# A nanobody against a DUF1330 domain-containing protein

The starting design is a 118-residue nanobody that lies against a largely helical patch of its target, a DUF1330 domain-containing protein from Alphaproteobacteria. All structures and binding effects described here come from computation rather than experiment.

Target sequence: MVVHFIARLNNIDADAMQGYQQPTAASITAFNGRYLTNSNTITTLEGKPDCQRVVLLEFPDKKQAMDWYKSRLYAPLLAQRIGATDSHFILVE

Starting nanobody: EVQLQASGGGLVQPGGSLRLSCAASGIILSFYFVSWYRQAPGKQREVVATITTDGDTFYQDSVEGRFTISRDMAKNTVYLQMNSLKPEDTAVYFCNAALLDDTRGKYWGQGTQVTVSS

Predicted starting complex, target first:
């Protein structure tokens, strides 16, 4: 069944993230994934605020999700994100 | 308990070469997605080169053909060979190791200074 990545991004260096979004979106589509949300407009209803941006991705199954994350196509974009943000990135089945 | 040790920086003339080393203890680097980053004064930190667990390599356009990332599994070390150095390559260089299957996954080395000037 479908699976989801949940990404919470903090300390985002906007200049270092230049050029990230378009090729990342293309890479997600190449593995049959899609964005459910990608938002920096976050209201904390309970608890402490814990991120500046939330991304929710959906993939048809775990294999395609992990194949994307580890793919040659995503690899340089993953390195860019690691250097430009403090990110927490989990897969939910 | 996990340590990355970046070394090999220094002062060189334009056209010169340096080899940076990122040696690890507490982890086995060949299981990690490893990248070199650099940061010049007043500039953002940028990724320079990456080696994946499968051994694929990627480079920033400005260094492709001049820099080579590689690893030596016996020494648990990732290298950045920097040839044909230019003043624009002057920066502090950092290595990062990320385990893509584990949420504990990111370690940074301390920086090593590279200075290219005549």
């Amino acid at each position: 069944m479908v699976v989801h990545f949940i990404a919470r991004l903090n300390n985002i260096d906007a200049d270092a993230m230049q050029g990230y979004q378009q090729p990342t979106a293309a890479s997600i589509t190449a593995f049959n994934g899609r964005y459910l949300t990608n938002s920096n407009t976050i209201t904390t209803l309970e608890g402490k605020p814990d991120c500046q941006r939330v991304v929710l991705l959906e993939f048809p199954d775990k294999k395609q999700a992990m194949d994307w994350y580890k793919s040659r196509l995503y690899a340089p974009l993953l390195a860019q994100r690691i250097g430009a943000t403090d990110s927490h990135f989990i897969l939910v089945e | 308990e996990v340590q990355l040790q970046a070394s090999g920086g220094g002062l060189v003339q334009p056209g010169g070469s340096l080899r940076l080393s990122c040696a690890a203890s507490g982890i086995i680097l060949s299981f990690y997605f490893v990248s070199w980053y650099r940061q010049a004064p007043g500039k953002q930190r940028e990724v320079v080169a990456t080696i994946t667990t499968d051994g694929d390599t990627f480079y920033q356009d400005s260094v492709e053909g001049r820099f080579t990332i590689s690893r030596d599994m016996a020494k648990n070390t990732v290298y950045l060979q920097m040839n044909s150095l230019k003043p624009e390559d002057t920066a502090v260089y950092f290595c990062n190791a990320a385990l893509l299957d584990d949420t504990r996954g990111k370690y940074w080395g301390q920086g090593t200074q590279v200075t290219v000037s005549s």

Residues are numbered sequentially along each chain, without an antibody numbering scheme. From CDR1, the nanobody's Phe33 rests on the target's Ala75, Leu78 and Ala79. In CDR2, Asp56 lies against target Arg72, and Phe58 covers Arg72, Ala75 and Pro76. CDR3 sets Leu100 against target Tyr69, Lys70 and Leu78, while Asp101 forms a salt bridge with Lys70.

The framework takes part too. Its Tyr37 hydrogen-bonds to the backbone of target Ala79 and touches Gly83, its Arg45 hydrogen-bonds to the Gly83 backbone, and its Gln44 leans on Asp13. Each mutant is built from, and compared with, the parent sequence, meaning the best design up to that point.

## Leu100 to His and Asp101 to Asn

Replacing Leu100 with His and Asp101 with Asn makes the nanobody far less likely to bind, by the model. No reliable pose emerges, so the new side chains have no contacts to inspect. Histidine is more polar than the leucine that sits against target Tyr69, Lys70 and Leu78, and asparagine lacks the charge that pairs with Lys70. Either loss could matter.

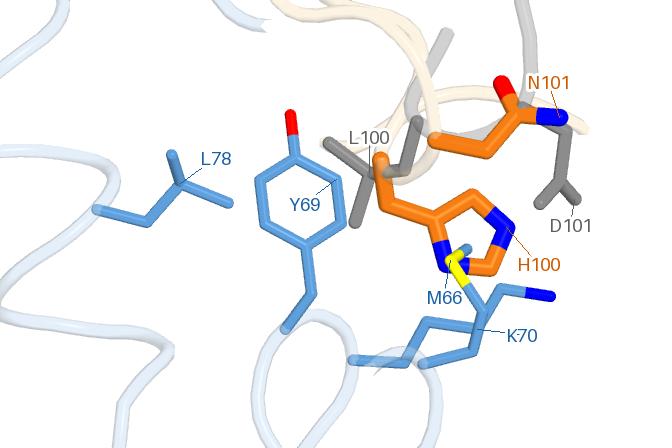
Leu100 to His and Asp101 to Asn, overlaid on the parent's pose near target Met66, Tyr69, Lys70 and Leu78, with old side chains in gray, new ones in orange and target residues in blue. The close-ups each come from a single predicted structure, whose polar contacts are dashed; only those that persist from model to model count as bonds in the text.

## Asn96 to Lys and Leu100 to Ile

With Asn96 changed to Lys and Leu100 to Ile, the predicted chance of binding falls steeply, and the model cannot place the nanobody with confidence. Asn96 only grazes target Ile82, a hydrophobic neighbor with nothing to offer a charge. Isoleucine keeps position 100 nonpolar but branches closer to the backbone, which may fit Tyr69 and Leu78 less well. The two effects cannot be separated.

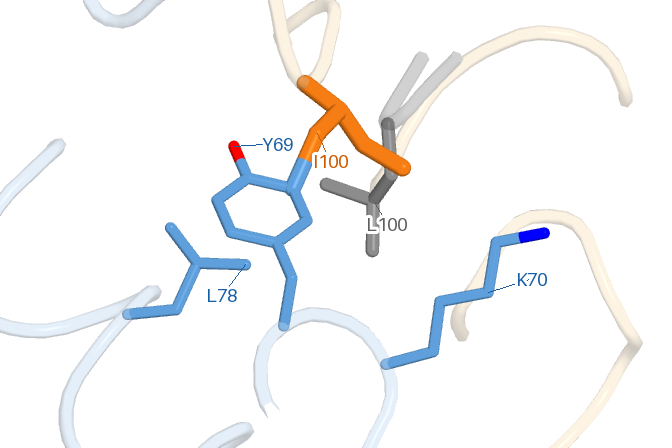
Leu100 to Ile, with target Tyr69, Lys70 and Leu78.

## Phe33 to Trp and Thr50 to Lys

The mutant combining Phe33 to Trp with Thr50 to Lys is much less likely to bind in the model, and it has no dependable pose. In the parent, Phe33 lies on target Ala75, Leu78 and Ala79, and Thr50 just reaches Ala79. Alanines let a partner come very close to a helix, so a larger ring or a long charged chain could plausibly crowd this spot.

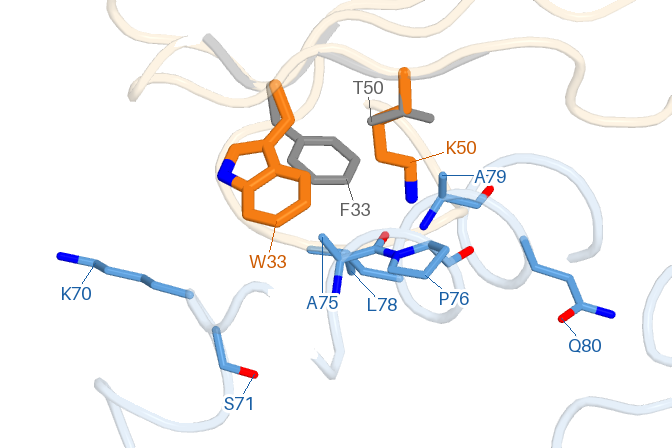
Phe33 to Trp and Thr50 to Lys, overlaid on the parent's pose near target Ala75, Pro76, Leu78 and Ala79.

## Thr52 to Leu and Lys106 to Tyr

Changing Thr52 to Leu and Lys106 to Tyr leaves a nanobody that the model finds far less likely to bind and cannot dock convincingly. Thr52 merely brushes target Ala75, and Lys106 has no persistent contact in this parent. Such sparse contacts do not explain so large a drop, though a change in loop shape might.

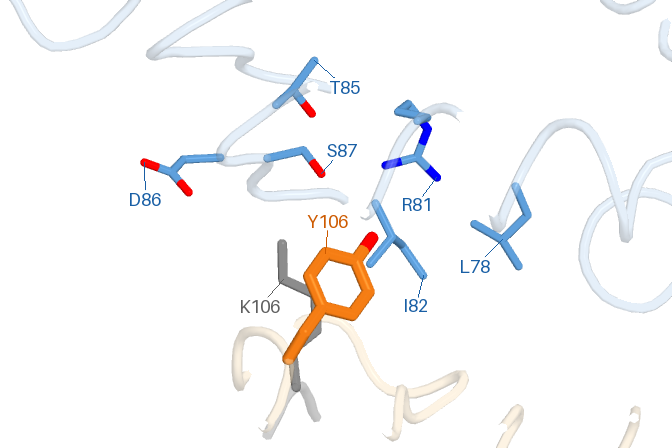
Lys106 to Tyr, overlaid on the parent's pose near target Leu78, Arg81, Ile82 and Asp86.

## Thr53 to Ser and Leu99 to Asn

Thr53 to Ser together with Leu99 to Asn makes binding more likely, by the model, and this mutant becomes the parent sequence. Neither position touches the target consistently, before or after, so the contacts give no reason for the gain. Ser53 drops a methyl group in CDR2, and Asn99 puts a polar group just before Leu100. An indirect effect on the loops is conceivable, but neither replacement can be credited alone.

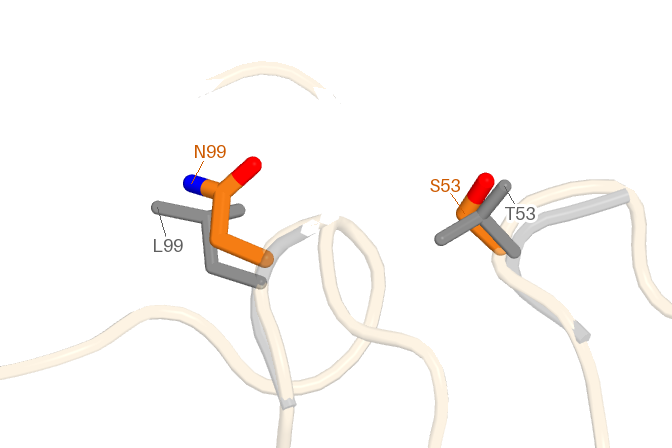
Thr53 to Ser and Leu99 to Asn, with no target residue near enough to be drawn.

## Phe33 to Arg

A single replacement, Phe33 to Arg, sharply lowers the modelled likelihood of binding, and no trustworthy pose remains. Target Ala75, Leu78 and Ala79 form a nonpolar surface under this position. Arginine would probably have to give up water there without finding an acidic partner in return.

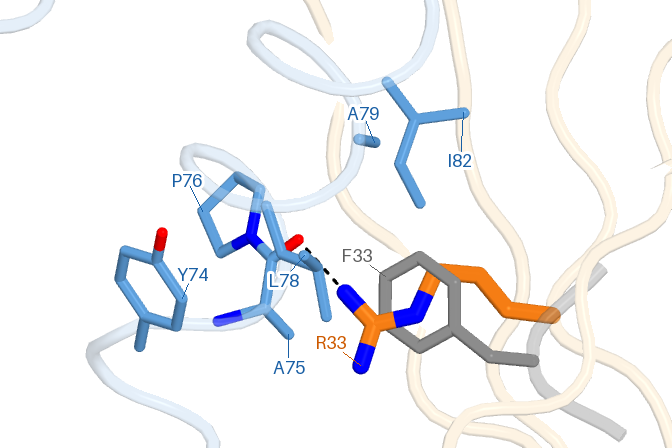
Phe33 to Arg, with target Ala75, Leu78, Ala79 and Ile82.

## Asn96 to His

When Asn96 becomes His, the nanobody is predicted to be far less likely to bind. The asparagine's glancing contact with target Ile82 seems too little to account for this, and the mutant has no settled pose to examine. Perhaps a rigid, polar ring is hard to accommodate at the base of CDR3.

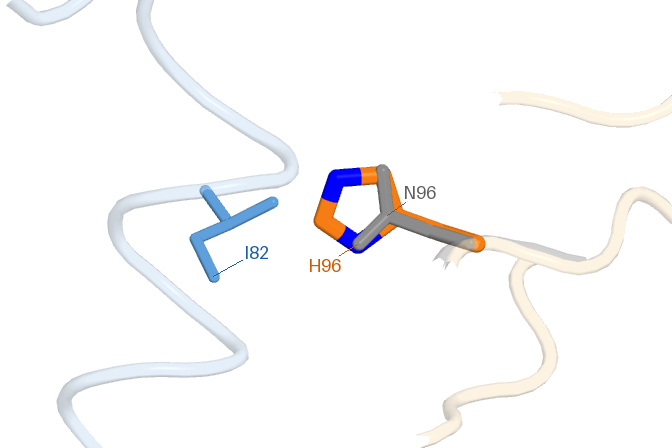
Asn96 to His, overlaid on the parent's pose beside target Ile82.

## Phe58 to Tyr

Phe58 to Tyr is less likely to bind than the parent, by the model, although it keeps a pose. The ring still covers target Ala75 and Pro76 but no longer lies against Arg72, and the nanobody's Asp56 loses its packing on that arginine as well. One added hydroxyl thus seems enough to disturb how CDR2 meets Arg72.

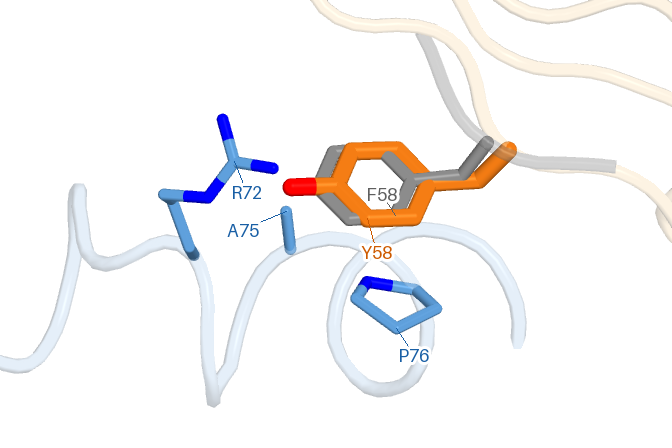
Phe58 to Tyr, with target Arg72, Ala75 and Pro76.

## Asp56 to Ser

Exchanging Asp56 for Ser makes this parent much less likely to bind in the model, with no confidently placed complex. By now the aspartate both lies against target Arg72 and forms a salt bridge with it. Serine is shorter and neutral, so the result suggests that this particular parent leans heavily on the charge pair.

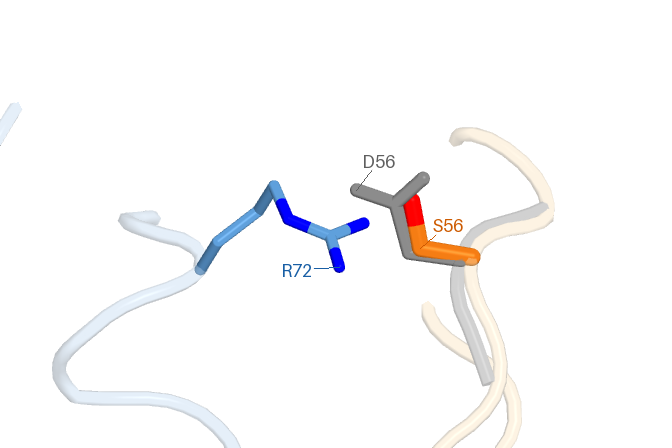
Asp56 to Ser, overlaid on the parent's pose beside target Arg72.

## Phe33 to Leu

With Leu in place of Phe33, the model rates the nanobody more likely to bind, and the replacement joins Ser53 and Asn99 in the parent sequence. Where phenylalanine presses on target Ala75, Leu78 and Ala79, leucine only skims Ala75 and Leu78. Elsewhere, the nanobody's Gln44 gains a backbone hydrogen bond to target Asp13 and its Arg45 settles against Gly83, while Phe58 comes off Ala75.

My reading is that a smaller, still nonpolar side chain lets the framework sit closer. Position 33 itself touches less, yet the complex as a whole fares better.

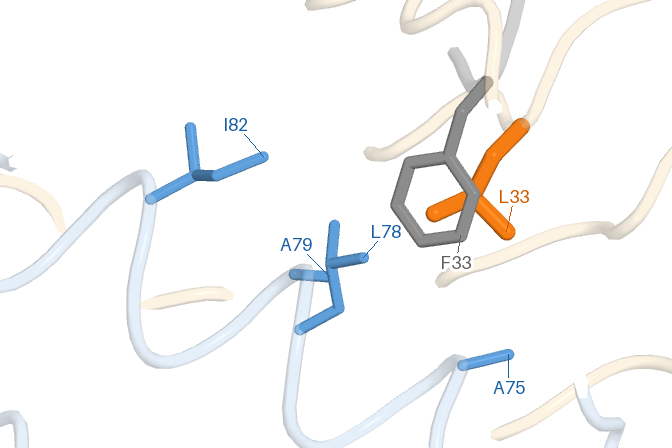
Phe33 to Leu, with target Ala75, Leu78, Ala79 and Ile82.

## Phe58 to Lys

The Phe58 to Lys mutant is far less likely to bind, according to the model, and yields no reliable pose. The parent's ring lies on target Arg72 and Pro76. Lysine removes that flat surface and would bring a positive charge close to the arginine. Taken with the tyrosine result, this suggests that the site prefers a ring without polar groups.

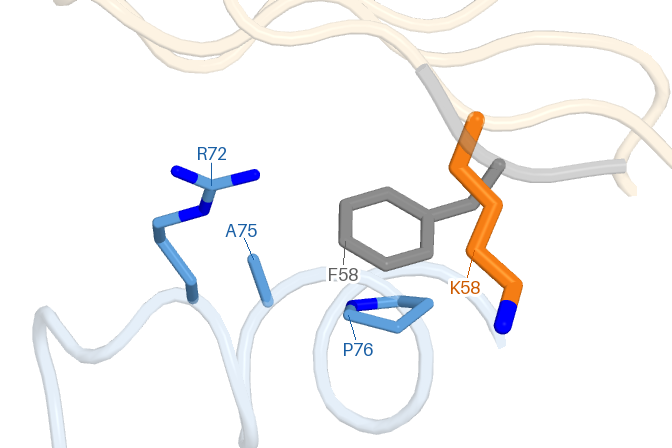
Phe58 to Lys, with target Arg72, Ala75 and Pro76.

## Phe31 to Leu and Asn96 to Leu

Turning both Phe31 and Asn96 into Leu leaves the nanobody about as likely to bind as before, by the model, so the parent stays. Position 31 has no lasting target contact in either form. Leu96 rests properly on target Ile82, and the nanobody's Leu33 firms up against Ala75. Leucine appears to be tolerated at 96 where histidine is not, as suits a hydrophobic neighbor, but the extra contact brings no net gain in this pair.

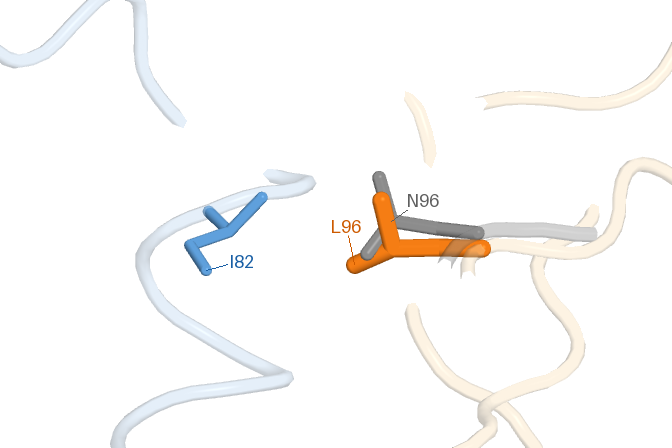
Asn96 to Leu, beside target Ile82.

## Asn96 to Leu and Asp101 to Asn

Pairing Asn96 to Leu with Asp101 to Asn lowers the computed likelihood of binding. Leu96 again sits on target Ile82, but the salt bridge to Lys70 becomes a hydrogen bond from Asn101, and the nanobody's Gln44 loses its backbone hydrogen bond to Asp13. Since Leu96 does no evident harm in the previous mutant, the missing charge is the likelier cause, although that comparison also involves position 31.

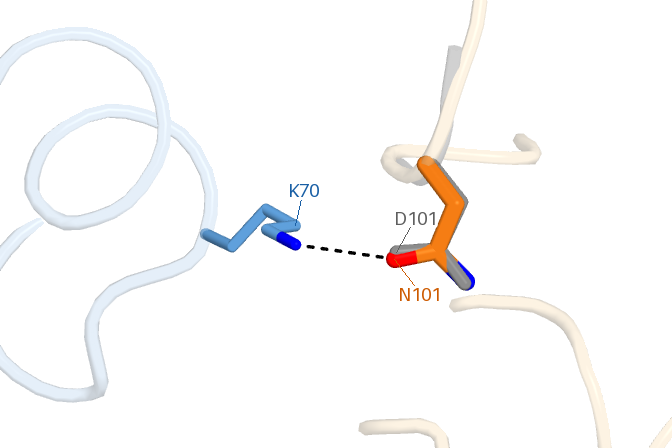
Asp101 to Asn, beside target Lys70.

## Asp56 to Phe

Putting Phe in place of Asp56 gives a nanobody that is less likely to bind, by the model. The ring still lies against target Arg72, but the salt bridge is gone. Aromatic rings can stack well on arginine, yet here that apparently does not make up for losing a polar partner.

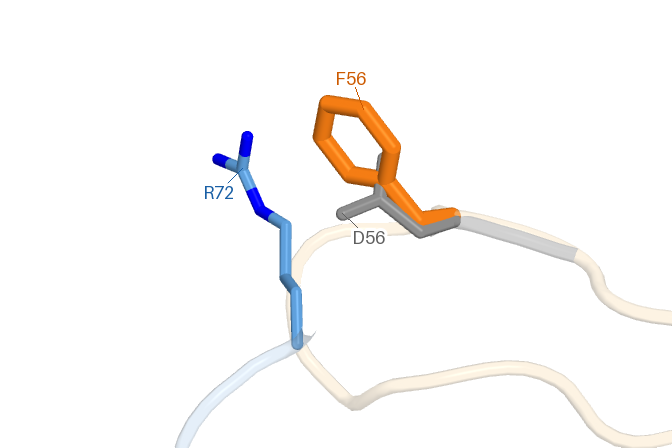
Asp56 to Phe, beside target Arg72.

## Asp56 to Ser in the Leu33 parent

Asp56 to Ser, now made in the parent carrying Leu33, leaves the predicted likelihood of binding essentially unchanged, and Asp56 is kept. Serine stays against target Arg72 and trades the salt bridge for a hydrogen bond, which phenylalanine's side chain cannot do. The same replacement is very costly alongside Phe33, so the need for the charge depends on the rest of the design. Possibly the added framework contacts make a neutral hydrogen bond sufficient.

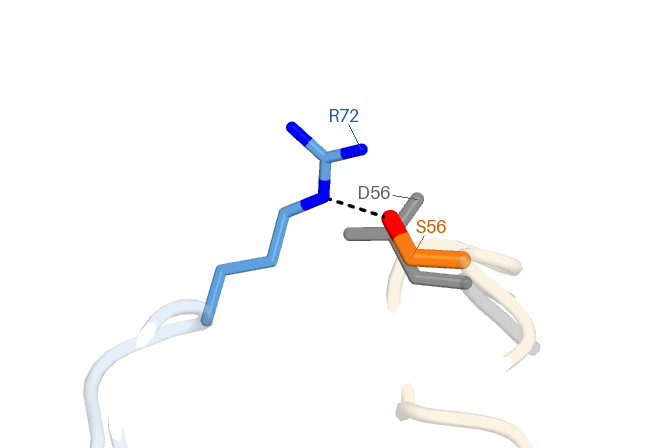
Asp56 to Ser in the Leu33 parent, beside target Arg72.

## Ser35 to Leu

Ser35 to Leu makes binding much less likely in the model, which finds no convincing pose. The serine just touches target Ala79, whose backbone is held by the nanobody's Tyr37. There is probably no room for leucine here without pushing the two surfaces apart.

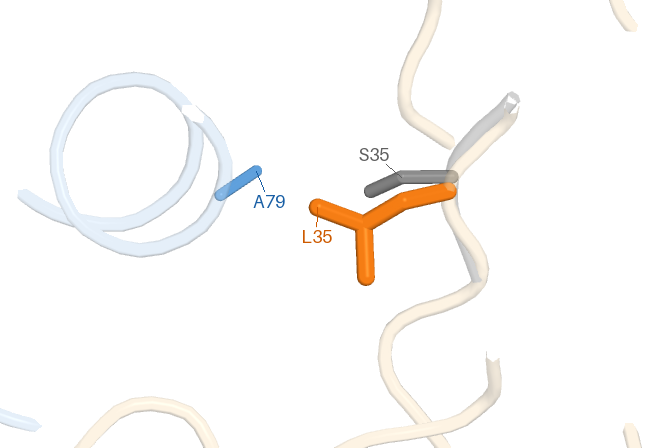
Ser35 to Leu, overlaid on the parent's pose beside target Ala79.

## Thr52 to Asp and Asp101 to Asn

With Thr52 replaced by Asp and Asp101 by Asn, the mutant is far less likely to bind, by the model, and its placement is uncertain. One replacement puts a charge where threonine brushes target Ala75, and the other removes the charge facing Lys70. An earlier Asn101 mutant keeps its pose, so Asp52 may add to the damage, but its share is not isolated.

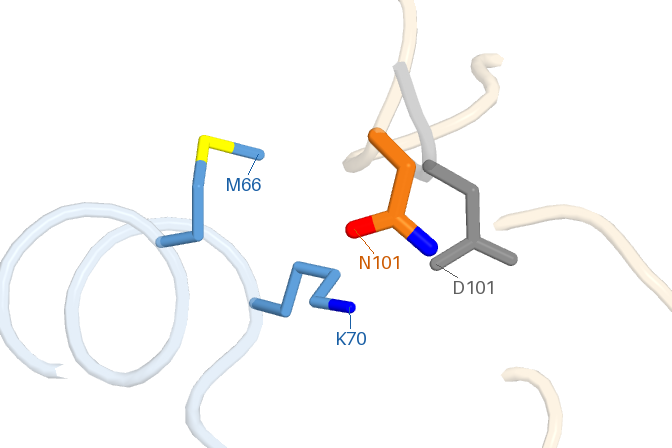
Asp101 to Asn, overlaid on the parent's pose near target Met66 and Lys70.

## The final design and what the target wants

The best design carries Phe33 to Leu, Thr53 to Ser and Leu99 to Asn. By the model it is far more likely to bind than the starting nanobody, though confidence in its interface is only moderate.

Final nanobody: EVQLQASGGGLVQPGGSLRLSCAASGIILSFYLVSWYRQAPGKQREVVATITSDGDTFYQDSVEGRFTISRDMAKNTVYLQMNSLKPEDTAVYFCNAANLDDTRGKYWGQGTQVTVSS

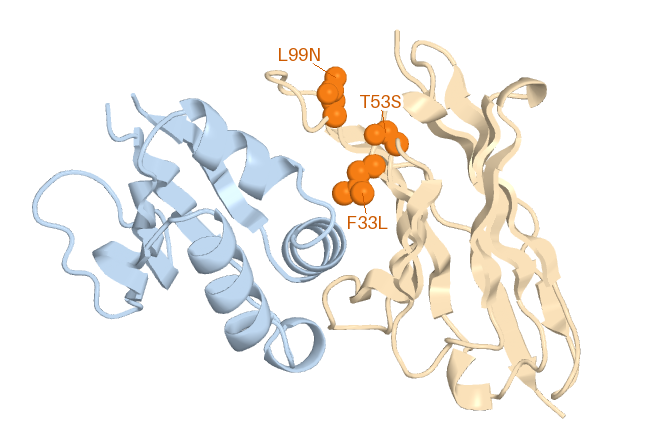
The whole final complex, with the target in pale blue, the nanobody in pale orange and the side chains that differ from the start as orange spheres.

Much of the modelled interface comes from the framework, whose main contact residues are never varied here. The nanobody's Tyr37 hydrogen-bonds to the backbone of target Ala79, Gln44 to Asn11 and Asp13, and the Arg45 backbone to that of Gly83 and Ala84. Its Val47 rests on target Ala79 and Gln80, while Trp108 and CDR3's Lys106 lie on Ile82.

In the loops, the predictions favor a modest nonpolar side chain at nanobody position 33, with leucine ahead of phenylalanine, and a plain phenyl ring at 58 over target Arg72 and Pro76. They favor a polar partner for Arg72 at 56, where aspartate is the safer choice and serine suffices in the Leu33 parent. They also support keeping Leu100 against Tyr69, Lys70 and Leu78, and Asp101 opposite Lys70, although these positions are only changed in double mutants. Ser53 and Asn99 are favored as a pair, for reasons the contacts do not reveal.

The predictions argue against positive charge at 33 or 58, histidine at 96 and added bulk at 35, and they suggest caution at 50 and 52. This target seems to suit a binder that lies close along its alanine-rich helix, with polar partners for Lys70 and Arg72 at the edge.